Client: The target is dCTP deaminase, a bacterial enzyme, and the binder is a small designed helical protein.
Target sequence: MSDQKYLLNVLENIIHEKTQFPDTDNIAYLTVSKIGKITEPGALDFGGSEYNAADIKWLEAKKHSDEDKYGWWDLNEDMYLVEYNEKVQLDETSRVLIQLWTKALKAGISHPTLVITESRDPLQILVTVSKAGIDIKENARLSEIRMI
Starting binder sequence: SLSEAEKEAYYALMRQLRILIAFIRELERGEDTSERIKQAIAEGKRLKKYFLDKFVGGEYSLELAEQVKEQSKAIAKKYGVEKEFAEAEAKIN

A model of the two together, with the target as the first chain:
Amino acid sequence: MSDQKYLLNVLENIIHEKTQFPDTDNIAYLTVSKIGKITEPGALDFGGSEYNAADIKWLEAKKHSDEDKYGWWDLNEDMYLVEYNEKVQLDETSRVLIQLWTKALKAGISHPTLVITESRDPLQILVTVSKAGIDIKENARLSEIRMI
Amino acid sequence: SLSEAEKEAYYALMRQLRILIAFIRELERGEDTSERIKQAIAEGKRLKKYFLDKFVGGEYSLELAEQVKEQSKAIAKKYGVEKEFAEAEAKIN
């Protein structure tokens, strides 16, 4: 039994209820706040003492015309770190699933499905852009989230 | 699917529940751990559960949305946390 209505307990910074919560559906949509590139490698080890997070360069969204209220990221084929507007706050028993929205797939972007078992602030995901590129607007819906 | 009237009630109730949840979070994130604040949080969580169970159970009305709003304000007044409630409203509205 999917339970999008309990998403209200775990999501913060919802931008627009009617757009992000389809009536009677068991999902919410997550929206794009920032897009960045990895510019320096991270490091992983066994014990953690030699761990380093990768460096991220956040890209500027730019308007396509003077009349735009919001900017666009015009992306070439590459991998990008996406930070959502929304944050996830979970208790010890709550789990959420994040999957790519079908329309985002058809627009030429992909990311892994994630099971999130602990709070995330910020909430981020690594995405892959097709060889044709993609244009992504500020606050674009990218992903579906549901309780599991 | 929902009629237009049912959609209006659905999103109105959702909005008020989001405000109540944000209010509880504001109190939880604060530095004040007094018994007054703990009781405000507990009462807020009981209110949240009651109305969230109705919302999940498919009960949507503008009257329910108004009840959440008024009872949330009553908690804020009872425990002297009207400032935190106003901050939660501003975040959601």

Consultant: Structures and binding effects alike are computed here, not measured, and any of them may be mistaken.

Client: I'm tempted to drop p.Arg18Met + p.Leu52Arg + p.Phe55Trp from the panel. Arg18 is on the binder's first helix, the other two on its second. Would that mean missing a better binder?

Consultant: No, drop it; predicted binding declines sharply, and the starting design stays as the current lead. There, binder Arg18 forms a salt bridge with target Glu17, hydrogen-bonds to the backbone of target Ile14 and packs against target Leu8. Binder Leu52 rests on target Tyr6, and binder Phe55 on target Lys5 and Leu8. The model finds no placement it trusts for the variant, so the new contacts are unknown. Losing the positive charge opposite Glu17 may contribute, but the three changes come together and none can be singled out.

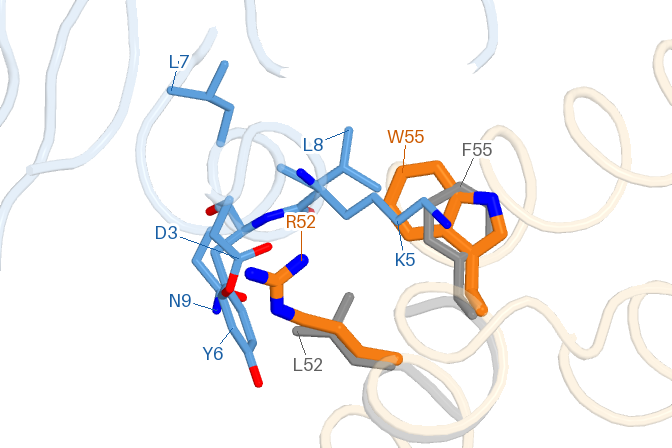
Close-up of p.Leu52Arg and p.Phe55Trp laid onto the earlier design's pose, with old side chains gray, new ones orange and target residues, including Lys5, Tyr6 and Leu8, blue. In every panel, a dashed line is a polar contact in that particular model; a bond that most other predictions lack is treated as absent in the text.

Client: Suppose p.Tyr10Phe were introduced into the binder, on the first helix. What would happen to its binding?

Consultant: It would likely improve, and by a large margin in the predictions, so this becomes the current lead. Tyr10 packs on target Asp23, with no hydrogen bond seen from its hydroxyl. Phe10 keeps that contact and adds target Lys5. Nearby, binder Leu52 also reaches Lys5 and binder Val56 reaches target Asp3, while binder Leu17 and Phe55 let go of target Leu8. A plausible reason is that the ring is useful here while the hydroxyl, lacking a partner, is a burden.

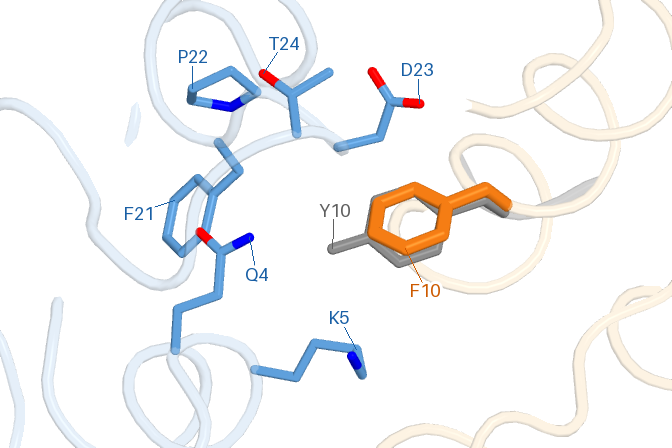
Close-up of p.Tyr10Phe, with target residues including Lys5 and Asp23.

Client: Categorise p.Ile21Gln, in the middle of the first helix: affinity-enhancing, affinity-reducing, or affinity-neutral.

Consultant: Affinity-reducing, and strongly so by prediction; the current lead is unchanged. Ile21 packs its greasy side chain on target Leu8. Gln21 instead hydrogen-bonds to the backbone of target Leu8 and Asn9. Elsewhere, binder Lys7 gains a salt bridge with target Asp23, but binder Tyr11 and Arg25 each lose a backbone hydrogen bond, to Asp23 and Asn9 respectively. My inference is that a polar side chain suits this oily spot poorly, and that its new hydrogen bonds don't repay the cost.

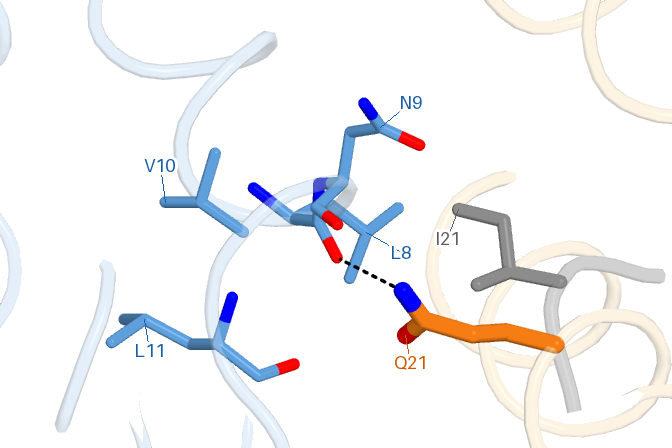
Close-up of p.Ile21Gln, with target residues including Leu8 and Asn9.

Client: Determine whether the p.Arg25Leu variant, changed further along that helix, retains, exceeds, or falls short of the binding of the current lead.

Consultant: It falls well short of it in the predictions, so the lead stands. Arg25 hydrogen-bonds to the backbone of target Asn9 and Leu11 and to target Gln89, and lies against target Glu12. Leu25 keeps only the contact with Glu12. Binder Tyr60 picks up a hydrogen bond to target Lys5, which evidently doesn't make up the difference. The likely reason is that leucine can't form hydrogen bonds through its side chain, and has no charge to offer beside an acidic residue.

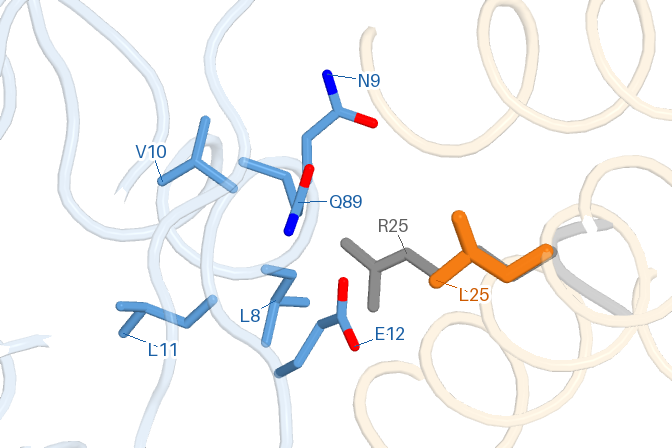
Close-up of p.Arg25Leu, with target residues including Asn9, Leu11, Glu12 and Gln89.

Client: Could you say whether p.Phe10Ile is a favourable change for binding the target? It revisits the position that has just become phenylalanine.

Consultant: No, unfavourable; a large loss is predicted, and Phe10 stays in the lead. Phe10 packs on target Lys5 and Asp23, whereas Ile10 holds no lasting contact with the target. Binder Leu2 and Tyr11 also lose contacts with Asp23, although binder Leu17 and Phe55 regain target Leu8. Isoleucine is as greasy as phenylalanine but smaller and not aromatic, so the position probably needs the ring's reach and flat face, not just oiliness.

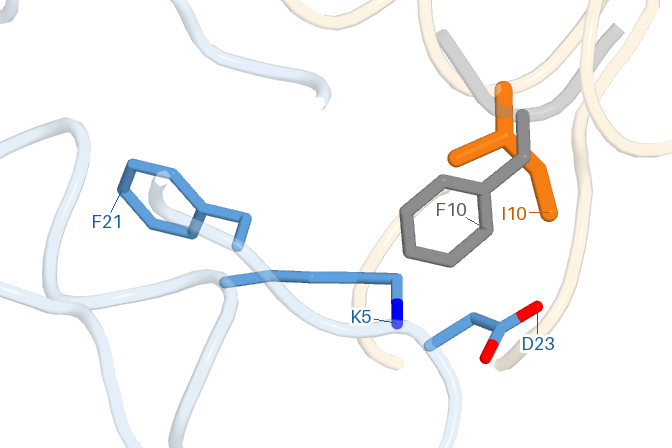
Close-up of p.Phe10Ile, with target residues Lys5, Phe21 and Asp23.

Client: I'm tempted to drop p.Ala88Val from the panel. It sits on the fourth helix, away from the target. Would that mean missing a better binder?

Consultant: Yes, keep it; it is predicted to bind better, a plain gain, and it joins the current lead. Neither Ala88 nor Val88 has a steady contact with the target. At the interface, binder Tyr11 gains packing on target Phe21, while binder Arg18 loses its contact with target Leu8 and binder Asp53 its hydrogen bond to target Tyr6. That mixed exchange doesn't explain the improvement.

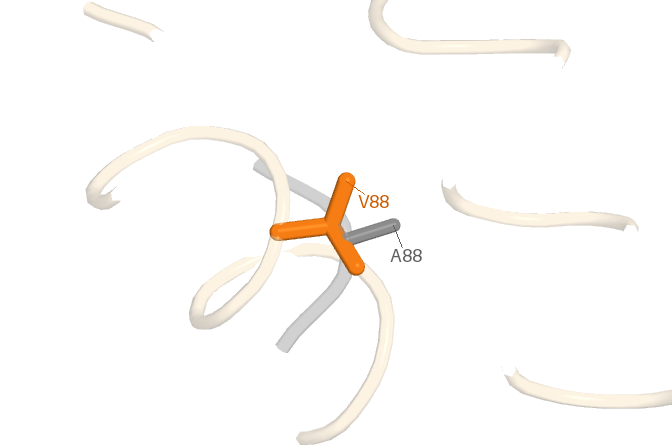
Close-up of p.Ala88Val, with no target residue close enough to be drawn.

Client: Suppose p.Glu31Lys + p.Lys73Arg + p.Val81Ser were introduced into the binder: one in a loop, one on the third helix, one on the fourth. What would happen to its binding?

Consultant: It would probably weaken, with a large drop predicted, so none of the three is carried forward. No old or new side chain here steadily touches the target. What shifts is elsewhere: binder Tyr11 loses its packing on target Phe21 and its hydrogen bond to the backbone of target Asp23, and binder Leu52 trades target Lys5 for Asn9. Binder Asp53 regains a hydrogen bond to target Tyr6. The Tyr11 losses fit the decline, but the contacts don't show which change causes them.

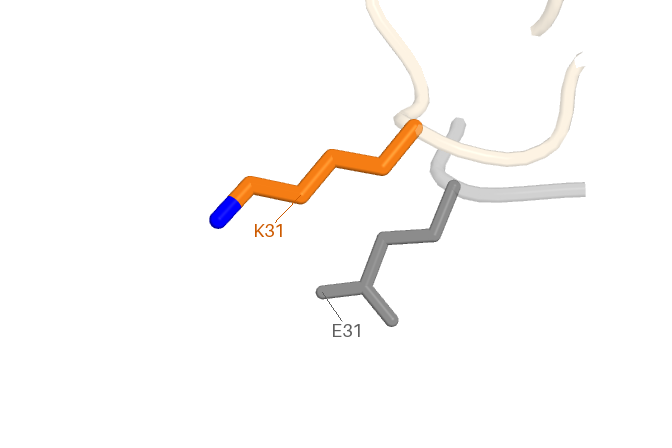
Close-up of p.Glu31Lys, with no target residue close enough to be drawn.

Client: Categorise p.Glu26Val + p.Phe51Tyr + p.Asp53Glu, the first on helix one and the others on helix two: affinity-enhancing, affinity-reducing, or affinity-neutral.

Consultant: Affinity-enhancing by prediction, a plain gain, and all three changes enter the current lead. The contacts give little reason for it. Glu26 and Phe51 don't steadily touch the target, and neither do Val26 and Tyr51. Asp53 has only a marginal contact with target Tyr6, and Glu53 has none. The benefit may lie within the binder itself, but that is a guess, and the three can't be ranked against one another.

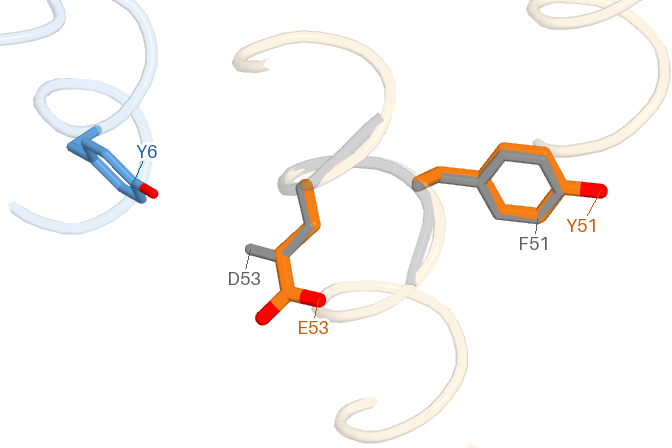
Close-up of p.Asp53Glu and p.Phe51Tyr, with target residue Tyr6.

Client: Determine whether the p.Tyr11Ile + p.Leu52Phe + p.Val56Phe variant retains, exceeds, or falls short of the binding of the current lead. Position 11 is on helix one, the others on helix two.

Consultant: It falls far short of it in the predictions, and the lead is kept. Tyr11 packs on target Glu17, Lys18 and Phe21, and its side chain hydrogen-bonds to the backbone of Phe21 and Asp23. Leu52 covers target Lys5 and Tyr6; Val56 covers those two and Asp3. The variant has no placement the model trusts, so its contacts can't be read. Isoleucine can't replace tyrosine's hydrogen bonds, which may matter, but the two added rings could be at fault as well.

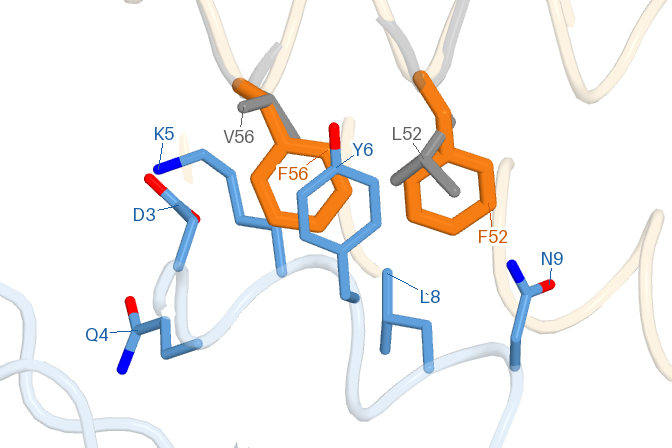
Close-up of p.Val56Phe and p.Leu52Phe laid onto the earlier design's pose, with target residues including Asp3, Lys5 and Tyr6.

Client: Is p.Arg18Tyr, on the first helix, a favourable change for binding the target?

Consultant: No, unfavourable; the predicted loss is large and Arg18 remains. In the lead, Arg18 pairs with target Glu17 through a salt bridge, packs on Glu17 and Ile14, and hydrogen-bonds to the backbone of Ile14. Tyr18 keeps the Ile14 contacts, adds a hydrogen bond to the backbone of target Asn13 and packs on target Leu8, but loses Glu17 altogether. Losing that charge pairing is a reasonable explanation for at least part of the drop.

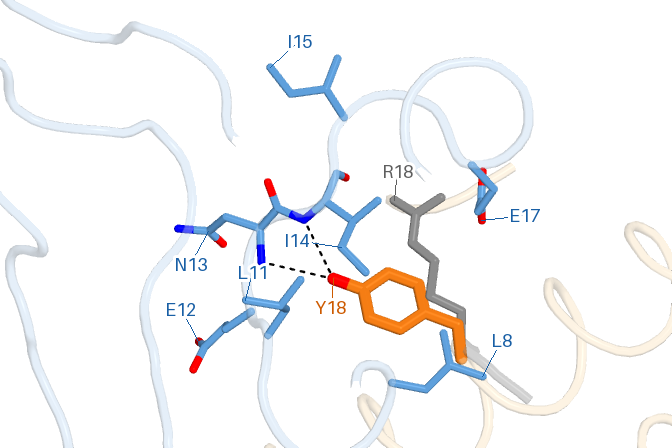
Close-up of p.Arg18Tyr, with target residues including Leu8, Asn13, Ile14 and Glu17.

Client: I'm tempted to drop p.Arg25Ile from the panel, a second greasy replacement at that position. Would that mean missing a better binder?

Consultant: No, drop it; binding is predicted to decline severely, and the lead doesn't change. Arg25 hydrogen-bonds to the backbone of target Asn9 and Leu11 and packs on target Glu12. Ile25 keeps only the packing, much as leucine does. Binder Lys7 gains a salt bridge with target Asp23, with no sign that it compensates. Again the probable cause is the loss of a charged, hydrogen-bonding side chain.

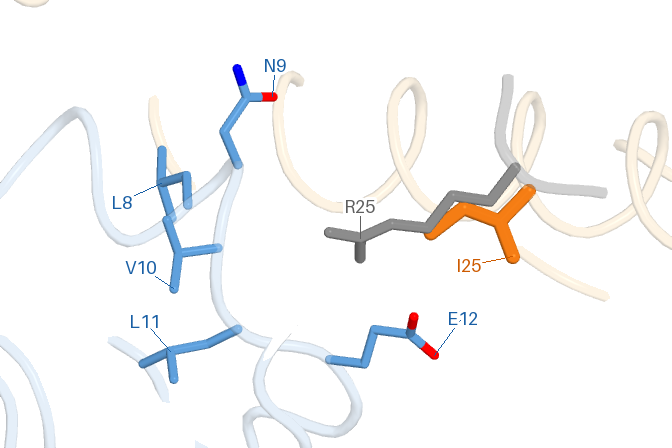
Close-up of p.Arg25Ile, with target residues including Asn9, Leu11 and Glu12.

Client: Suppose p.Tyr11Leu were introduced into the binder by itself. What would happen to its binding?

Consultant: It would probably weaken, and greatly, according to the predictions; Tyr11 stays. Leu11 still packs on target Glu17 and Lys18, but it loses target Phe21 and both hydrogen bonds to the backbone of Phe21 and Asp23. Binder Lys7 gains a salt bridge with Asp23, and binder Phe55 gains contact with target Leu8. Leucine has neither a ring nor a polar group, so it probably can't do both of tyrosine's jobs.

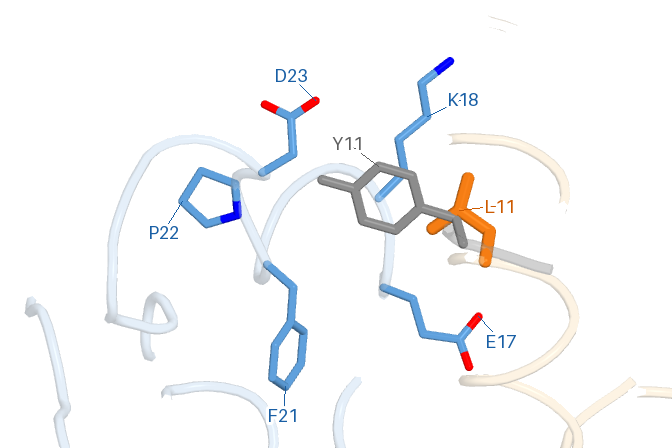
Close-up of p.Tyr11Leu, with target residues including Glu17, Lys18, Phe21 and Asp23.

Client: Categorise p.Arg29Lys, towards the far end of the first helix: affinity-enhancing, affinity-reducing, or affinity-neutral.

Consultant: Affinity-neutral by prediction, so the current lead keeps Arg29. Arg29 forms a salt bridge with target Glu12, and Lys29 forms the same one. A positive charge seems to be what counts here, and either residue supplies it.

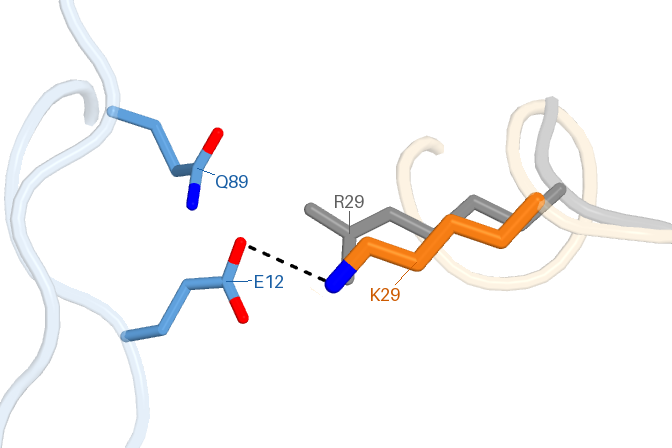
Close-up of p.Arg29Lys, with target residues Glu12 and Gln89.

Client: Determine whether the p.Tyr11His + p.Arg18Ile + p.Arg29Lys variant, all on the first helix, retains, exceeds, or falls short of the binding of the current lead.

Consultant: It falls far short of it in the predictions, and the lead holds. The changes remove Tyr11, with its packing and backbone hydrogen bonds around target Phe21 and Asp23, and Arg18, with its salt bridge to target Glu17. The model has no reliable placement for the variant, so what replaces them is unknown. Since p.Arg29Lys alone is predicted neutral, the trouble more likely comes from positions 11 and 18, though this step can't divide it between them.

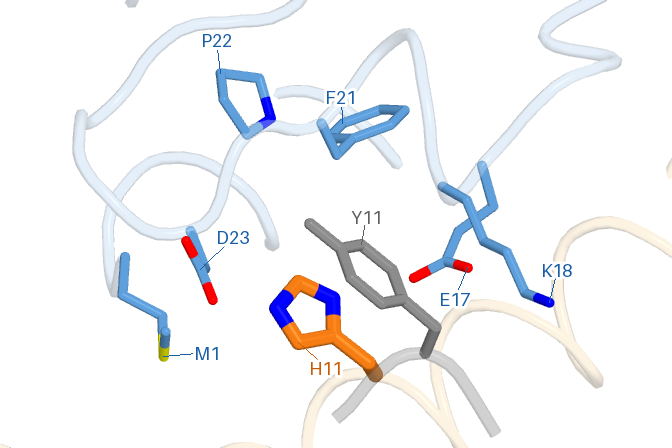
Close-up of p.Tyr11His, with target residues including Glu17, Lys18, Phe21 and Asp23.

Client: Is p.Arg18Lys, which keeps the positive charge, a favourable change for binding the target?

Consultant: No, unfavourable; a large loss is predicted, and Arg18 is retained. Yet Lys18 shows the same contacts: the salt bridge with target Glu17, packing on Glu17 and Ile14, and the hydrogen bond to the backbone of Ile14. Nearby, binder Leu52 loses target Lys5, while binder Phe10 gains it and binder Phe55 gains target Leu8. These contacts don't account for so large a drop. They suggest only that charge alone isn't enough at this position.

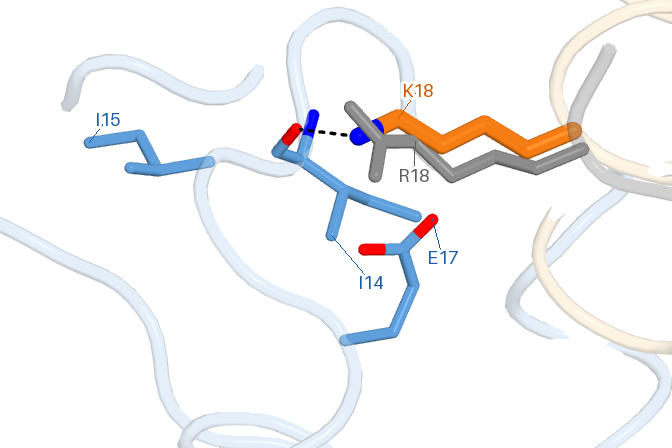
Close-up of p.Arg18Lys, with target residues Ile14, Ile15 and Glu17.

Client: Which design comes out best overall?

Consultant: The one carrying p.Tyr10Phe, p.Ala88Val and p.Glu26Val + p.Phe51Tyr + p.Asp53Glu. It is predicted to bind far better than the starting design.
Final binder sequence: SLSEAEKEAFYALMRQLRILIAFIRVLERGEDTSERIKQAIAEGKRLKKYYLEKFVGGEYSLELAEQVKEQSKAIAKKYGVEKEFAEVEAKIN

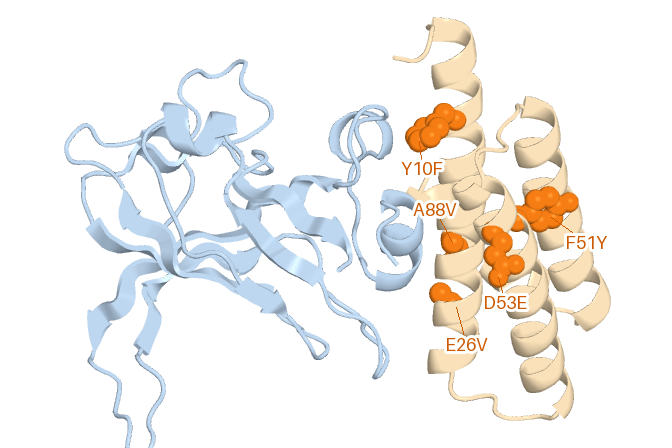
The whole final complex, target pale blue and binder pale orange, with the side chains that differ from the start as orange spheres.

Client: So what does this target want from a binder?

Consultant: The predictions favor a first helix that carries most of the interface. Position 10 wants a flat aromatic ring without a hydroxyl, beside target Asp23. Position 11 wants tyrosine, which both packs and hydrogen-bonds around target Phe21 and Asp23; leucine alone fails, and isoleucine and histidine fail in company. Position 18 wants arginine specifically, facing target Glu17 and Ile14, since both tyrosine and lysine lose heavily. Position 21 wants a greasy side chain on target Leu8, not a polar glutamine. Position 25 wants arginine, for the backbone of target Asn9 and Leu11. Position 29 accepts arginine or lysine opposite target Glu12.

On the second helix, Leu52, Phe55 and Val56 cover target Lys5 and its neighbours. Keeping them is the cautious choice, because their replacements were only tried in failing combinations.

Avoid trading the hydrogen-bonding side chains at 11 and 25 for purely greasy ones, and don't count a new contact as a gain in itself: several losing variants make them. Changes away from the target can matter too, in either direction, and there the contacts offer little guidance.